User: A histidine on a helix sits at the heart of this site, on a response regulator transcription factor from Bacillaceae. The binder is a nanobody.

Target: MIAEESAMLNTTECLIVHMIANELPNKVIAAELNYSQRMVEYHINKISRKLNVHTRVGIIVKAYENNILHKKNATL

Starting nanobody: EVQLVESGGGLVQAGGSLRLFCAASGFSISDYSIAWLRQAPGKRREWVALISDGGIPLYADSVKDRFTISRDNAKNTVSLQMNSLKPEDTAIYFCARLGRSGFDLWGQGTQVTVSS

Backbone model:
Amino acid sequence: MIAEESAMLNTTECLIVHMIANELPNKVIAAELNYSQRMVEYHINKISRKLNVHTRVGIIVKAYENNILHKKNATL
Amino acid sequence: EVQLVESGGGLVQAGGSLRLFCAASGFSISDYSIAWLRQAPGKRREWVALISDGGIPLYADSVKDRFTISRDNAKNTVSLQMNSLKPEDTAIYFCARLGRSGFDLWGQGTQVTVSS
């Protein structure tokens, strides 16, 4: 069961997921949040565990499945 | 020219409300996440709120349940409704566009001062 995961990325973790989805590298994420790169890595590892994934691509796929990210409606 | 311009700052008593606006020109906000950040005297700039291009709002813990970010893509604006203001909210507030290299476009900032 993963009930804890489905409820509980915190606001910082959600922001980092949005920044990852915007293709930002860890160095840039750290600079924008006034974190060390080590702190960003810590949060990403925590996000990966919560989402039960192993990669940044996995984070993004799971984030869409869990409605942490939404597609912008097609403008076509 | 591509720019963001903030407005709506001012002086307000603790417990009061303000609404900030961020107007974009030269590009469409519909393609971007837009954030509000703030910088208090002697402190580092911190993010306050972000609204994604898909319309998902996010808030820093310090402002959650008191601030509301929204976007109006037709008017090309983002706003920040700030309720239950505290002296700790005193800062220069900036809006910024989240681009591929970080926050790559910033407004000039608008001062918010909350007195007791």

How should I read the trials?

Model: All structures and outcomes here are predicted, not measured. Each trial mutates the incumbent, the best nanobody so far. Numbering is sequential along each chain and follows no antibody scheme.

User: In CDR2, Ile56 rests against target His18, Leu69 and His70. In CDR3, Gly102 grazes target Leu24, Val28 and Glu32. What do Ile56Tyr and Gly102His do to the strength of the complex?

Model: They weaken it greatly in the prediction. No reliable pose emerges. Either larger side chain might crowd the interface.

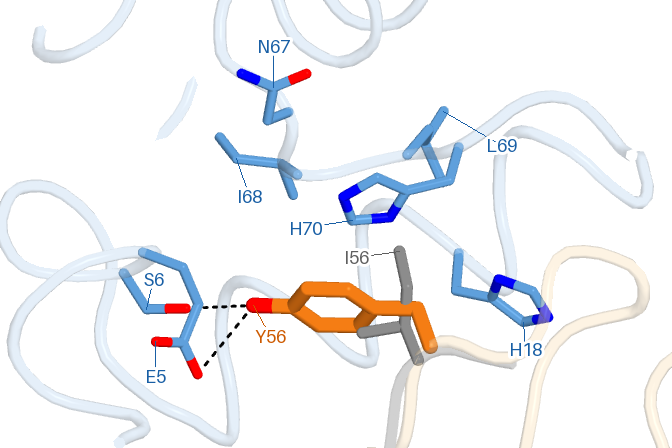
Ile56Tyr near target His18, Leu69 and His70, with the old side chain gray, the new one orange and target residues blue. The close-ups each come from a single predicted structure, whose polar contacts are dashed; the description keeps to bonds found in a majority of the models.

User: Binder Asp31, in CDR1, forms a salt bridge with target Lys72. Give me a call on Asp31Glu, Ile56Thr and Gly102Arg: keep, cut, or indifferent?

Model: Cut; predicted binding worsens sharply. Thr56 hydrogen-bonds to target His70, but despite some other new contacts, the salt bridge goes, as do backbone hydrogen bonds to target Asn22 and Glu32. Arginine may displace CDR3.

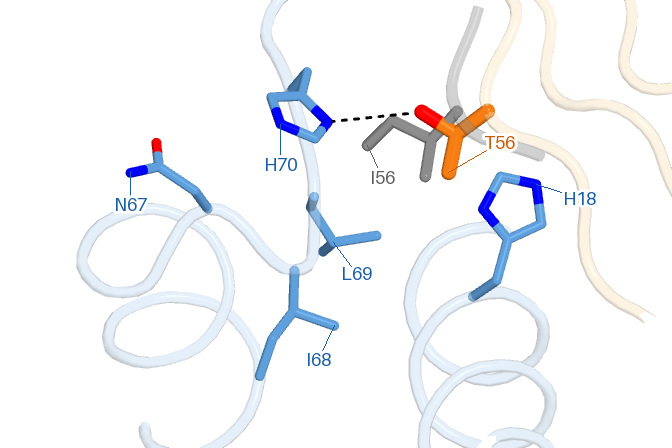
Ile56Thr near target His18, Leu69 and His70.

User: Binder Leu58 lies against target Cys14, Leu15 and His18, Tyr59 brushes target Thr11, and Leu98 meets target Asn22. Leu58Gln, Tyr59Asn and Leu98Ile: keep or toss, binding-wise?

Model: Toss; modelled binding is far worse. The placement becomes uncertain, perhaps because polar glutamine suits the greasy patch poorly.

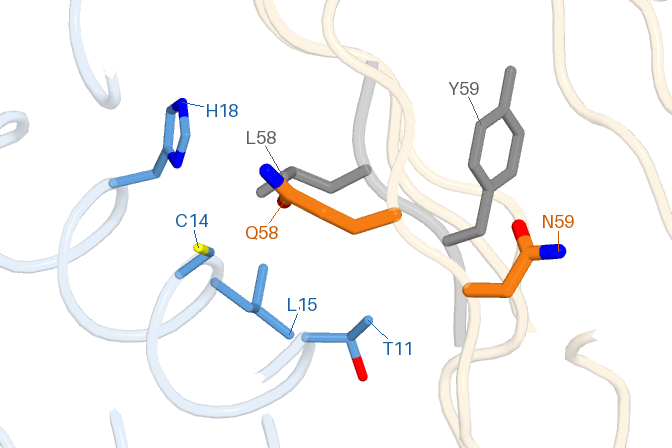
Leu58Gln and Tyr59Asn near target Thr11, Cys14, Leu15 and His18.

User: Binder Ser33 has no stable contact, and Ser101 skims target Leu24, Val28 and Glu32. What do Ser33Tyr, Ile56His and Ser101Arg do to the complex?

Model: They are predicted to strengthen it, making this the incumbent. Tyr33 hydrogen-bonds to target His18 and lies against it and Asn22. His56 retains target His70, while Arg101 makes only glancing contact. Tyrosine's ring and hydroxyl plausibly outweigh lost backbone bonds to target Asn22 and Asn34, though this trial cannot assign credit.

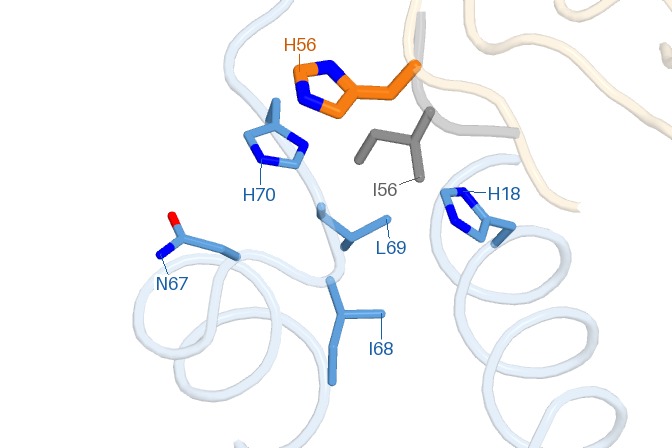
Ile56His near target His18, Leu69 and His70.

User: CDR3's Arg100 forms a salt bridge with target Glu23. Your call on Arg100Lys?

Model: Indifferent; computed binding is about flat, so arginine stays. Lysine preserves the bridge, suggesting either positive side chain serves.

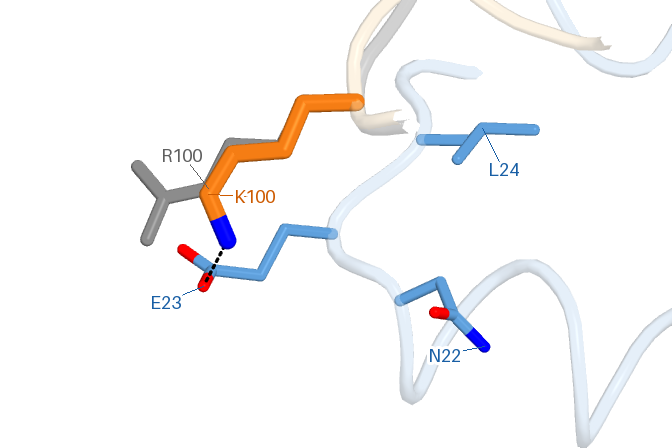
Arg100Lys near target Asn22, Glu23 and Leu24.

User: Binder Tyr33 engages target His18 and Asn22. Tyr33Leu: keep or toss?

Model: Toss; predicted binding worsens. Leucine still touches target His18 but loses the hydrogen bond and the Asn22 contact. Tyrosine apparently offers more than hydrophobic bulk.

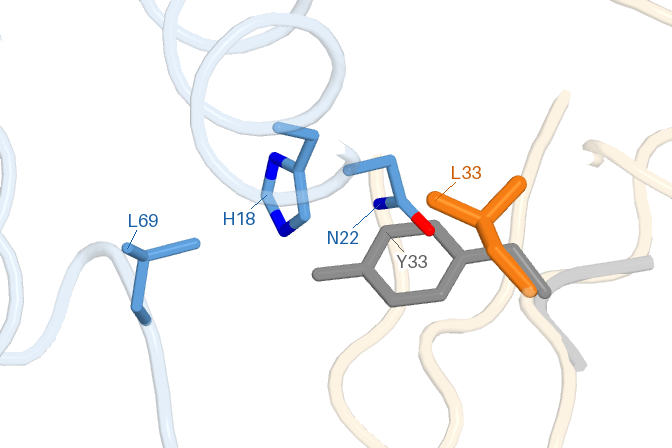
Tyr33Leu near target His18, Asn22 and Leu69.

User: Binder Gly99, like Gly102, grazes target Leu24. What do Tyr33Arg, Gly99Tyr and Gly102Glu do to the complex?

Model: They weaken it severely in the model, leaving no dependable pose. Losing the ring at 33 or enlarging either glycine could be responsible.

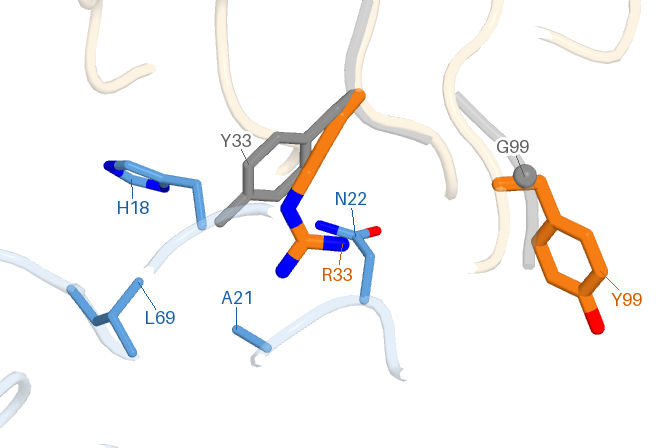
Tyr33Arg and Gly99Tyr laid onto the earlier design's pose, near target His18, Ala21 and Asn22.

User: Back to the residues facing target His18 and Glu23. Tyr33Leu with Arg100Lys: keep, cut, or indifferent?

Model: Cut; expected binding worsens. Lysine holds the bridge, while leucine again lacks the hydrogen bond. The single mutations point to Tyr33Leu as the cause.

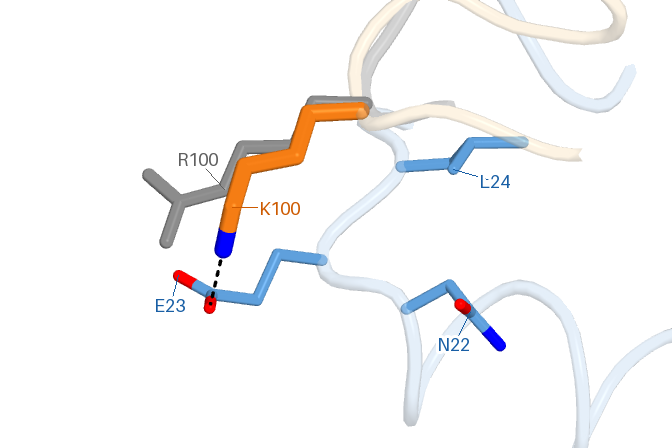
Arg100Lys beside target Asn22, Glu23 and Leu24.

User: CDR2's Leu50 just reaches target Leu15. Leu50Met: keep or toss?

Model: Either. Predicted binding is essentially unaffected, and leucine stays. Methionine settles against target Leu15 and His18, but ordering its flexible chain may offset that gain.

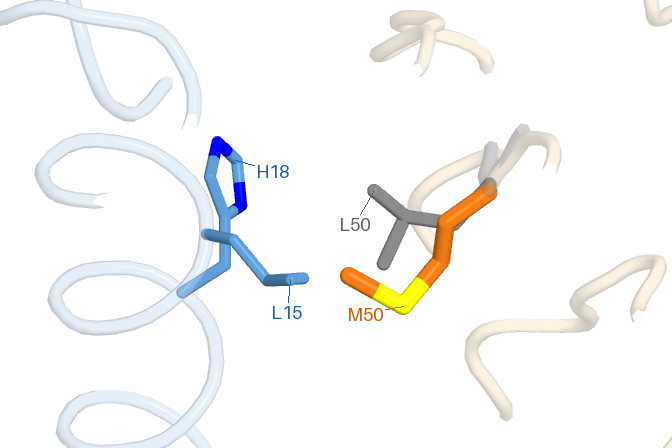
Leu50Met near target Leu15 and His18.

User: CDR3's Asp104 has no lasting contact with the target. What does Asp104Glu do to the complex?

Model: It strengthens it in the prediction and joins the incumbent. Glu104 has no steady partner either. Elsewhere, binder Phe103 gains packing against target Met19, and binder Arg100 loses its bridge to target Glu23. The loop may shift, but the contacts don't clearly explain the gain.

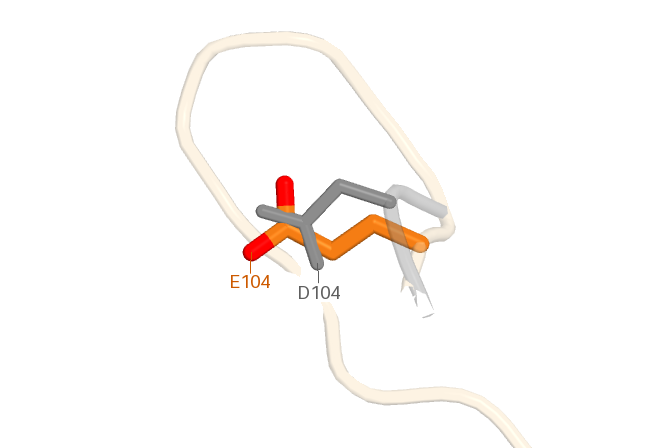
Asp104Glu, with no target residue close enough to draw.

User: Binder Asp31 pairs with target Lys72, and Gly99 skims target Leu24. Give me a call on Asp31Ala with Gly99Ala.

Model: Keep; modelled binding improves, and both carry forward. Ala31 only brushes target Lys72, and Ala99 lightly touches target Asn22 and Leu24. The salt bridge seems dispensable, and alanine may stiffen CDR3, but neither mutation is tested alone.

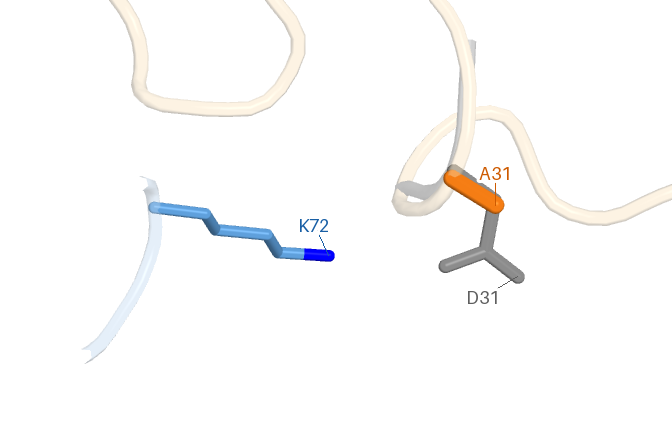
Asp31Ala near target Lys72.

User: Binder Ala31 sits by target Lys72, and Leu58 covers target Cys14 and Leu15. Ala31Glu with Leu58Glu: keep or toss?

Model: Toss; predicted binding worsens. Glu31 bridges to target Lys72, and Glu58 touches and hydrogen-bonds to target His18, but the Cys14 and Leu15 packing disappears. The polar contacts probably fail to repay that loss and the cost of stripping water from a charge.

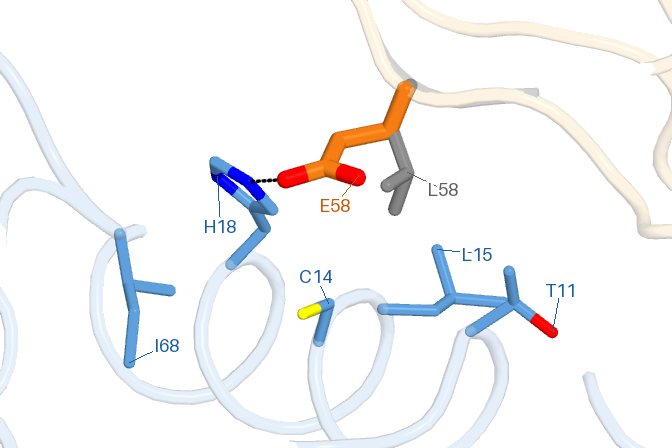
Leu58Glu near target Cys14, Leu15 and His18.

User: CDR3's Phe103 presses on target Met19 and Glu32, with a backbone hydrogen bond to the latter. What does Phe103Glu do to the complex?

Model: It weakens it drastically in the model. No credible pose remains, probably because a negative charge replaces the ring beside a greasy methionine and another acid.

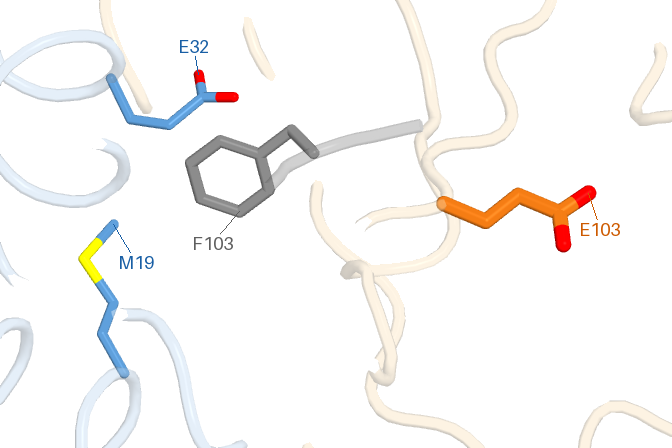
Phe103Glu laid onto the earlier design's pose, near target Met19 and Glu32.

User: Binder Ser30 has a backbone hydrogen bond with target Lys72, which binder Asp53 grazes. Leu98 rests on target Asn22 and Leu24. Your call on Ser30Arg, Asp53Gln and Leu98Gln?

Model: Cut; computed binding is far worse. The pose is unresolved. Added positive charge near the target lysine and lost leucine packing are both plausible causes.

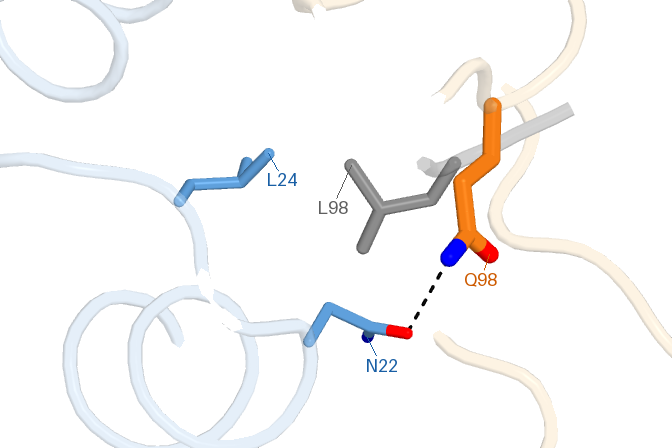
Leu98Gln near target Asn22 and Leu24.

User: At that same serine by target Lys72, Ser30Glu: keep or toss?

Model: Either. Predicted binding hardly moves, so serine stays. The backbone bond persists, presumably because it depends little on the side chain.

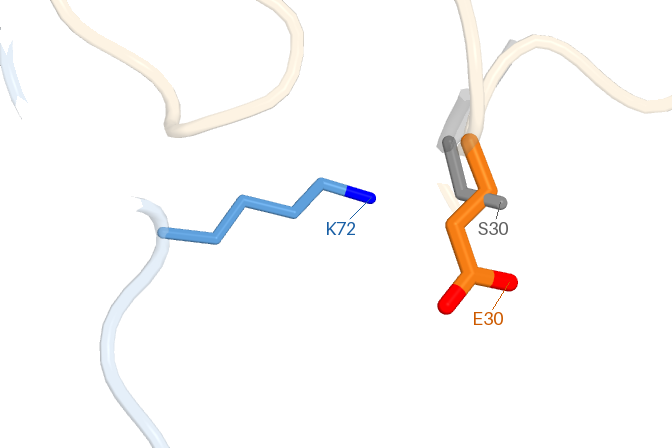
Ser30Glu near target Lys72.

User: Binder Tyr33 meets target His18, Ala99 brushes target Asn22 and Leu24, and Phe103 covers target Met19. What do Tyr33Trp, Ala99Leu and Phe103Glu do to the complex?

Model: They are predicted to weaken it greatly, with no trustworthy pose. Phe103Glu does that alone, so the other two cannot be judged.

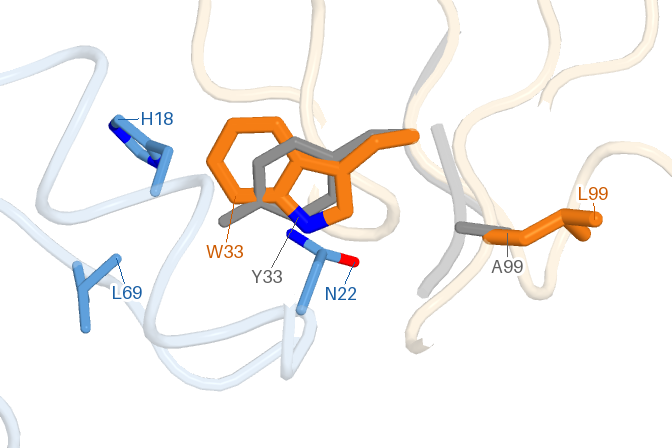
Tyr33Trp and Ala99Leu laid onto the earlier design's pose, near target His18, Asn22 and Leu69.

User: Binder Ala31, Tyr33 and His56 face target Lys72, His18 and His70, respectively. Ala31Asp, Tyr33Ser and His56Val: keep, cut, or indifferent?

Model: Cut; expected binding worsens. Asp31 restores the salt bridge and Val56 contacts target His18 and His70, but Ser33 merely grazes target Asn22. Losing tyrosine is the likeliest cause, given Tyr33Leu.

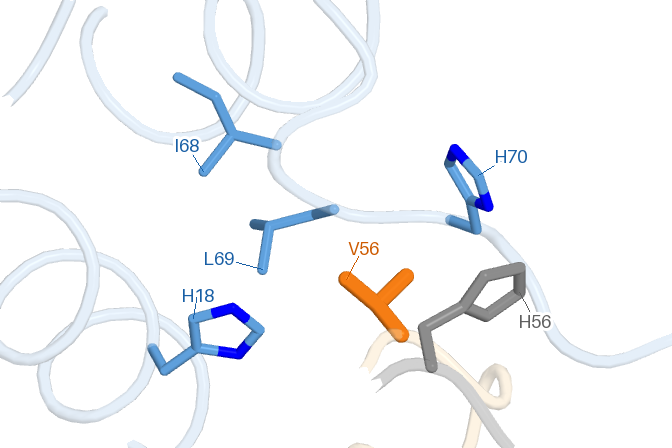
His56Val near target His18, Leu69 and His70.

User: Binder Gly102 still skims target Leu24, Val28 and Glu32. Gly102Phe: keep or toss?

Model: Toss; predicted binding is far worse. No reliable pose forms. Despite the hydrophobic neighbours, there seems to be no room for a ring.

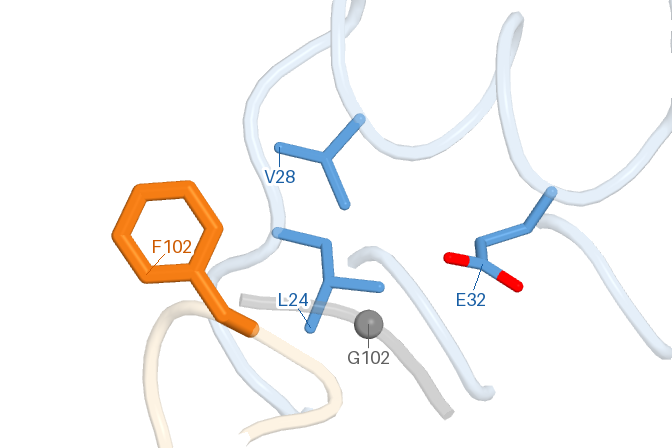
Gly102Phe near target Leu24, Val28 and Glu32.

User: Against those same neighbours, what does Gly102Ser do to the complex?

Model: It weakens it sharply in the model. Serine only brushes target Leu24, binder Phe103 loses its backbone bond to target Glu32, and binder Tyr33 loses its packing against target Asn22. The loop probably needs glycine's tiny size or unusual backbone angles.

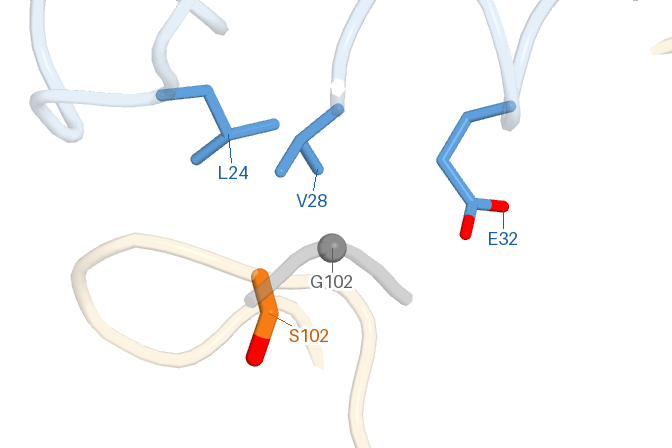
Gly102Ser near target Leu24, Val28 and Glu32.

User: Which design is best overall?

Model: The one carrying Asp31Ala, Ser33Tyr, Ile56His, Gly99Ala, Ser101Arg and Asp104Glu. It is predicted to bind far better than the start, with a confidently modelled interface.

Its sequence: EVQLVESGGGLVQAGGSLRLFCAASGFSISAYYIAWLRQAPGKRREWVALISDGGHPLYADSVKDRFTISRDNAKNTVSLQMNSLKPEDTAIYFCARLARRGFELWGQGTQVTVSS

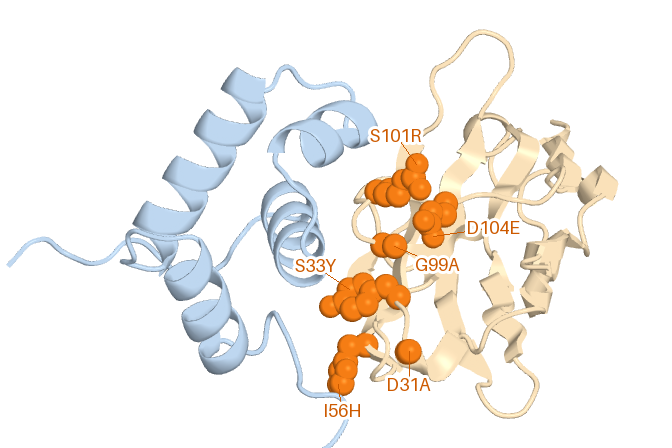
The whole final complex, with the target pale blue, the binder pale orange and side chains that differ from the start as orange spheres.

User: What does this target want from a binder?

Model: The predictions favor tyrosine at binder position 33, supplying a ring and hydrogen bond for target His18, and phenylalanine at 103 against target Met19 and Glu32. Beside it they favor glycine at 102, since every variant replacing it fares far worse.

Leucine appears preferred at 58, over target Cys14 and Leu15, and at 98, against target Asn22 and Leu24, though that evidence comes from combined mutations. Glutamate is favored over aspartate at 104, for unclear reasons. The framework also makes contacts that no trial tests, including Trp47 with target Thr11 and Leu15, and Arg45 with target Glu32.

On these predictions, avoid any side chain at 102, an acid at 103, smaller residues at 33, and giving up hydrophobic packing for polar contacts. A salt bridge to target Lys72 appears optional and does not rescue designs that lose packing along the target's His18 helix.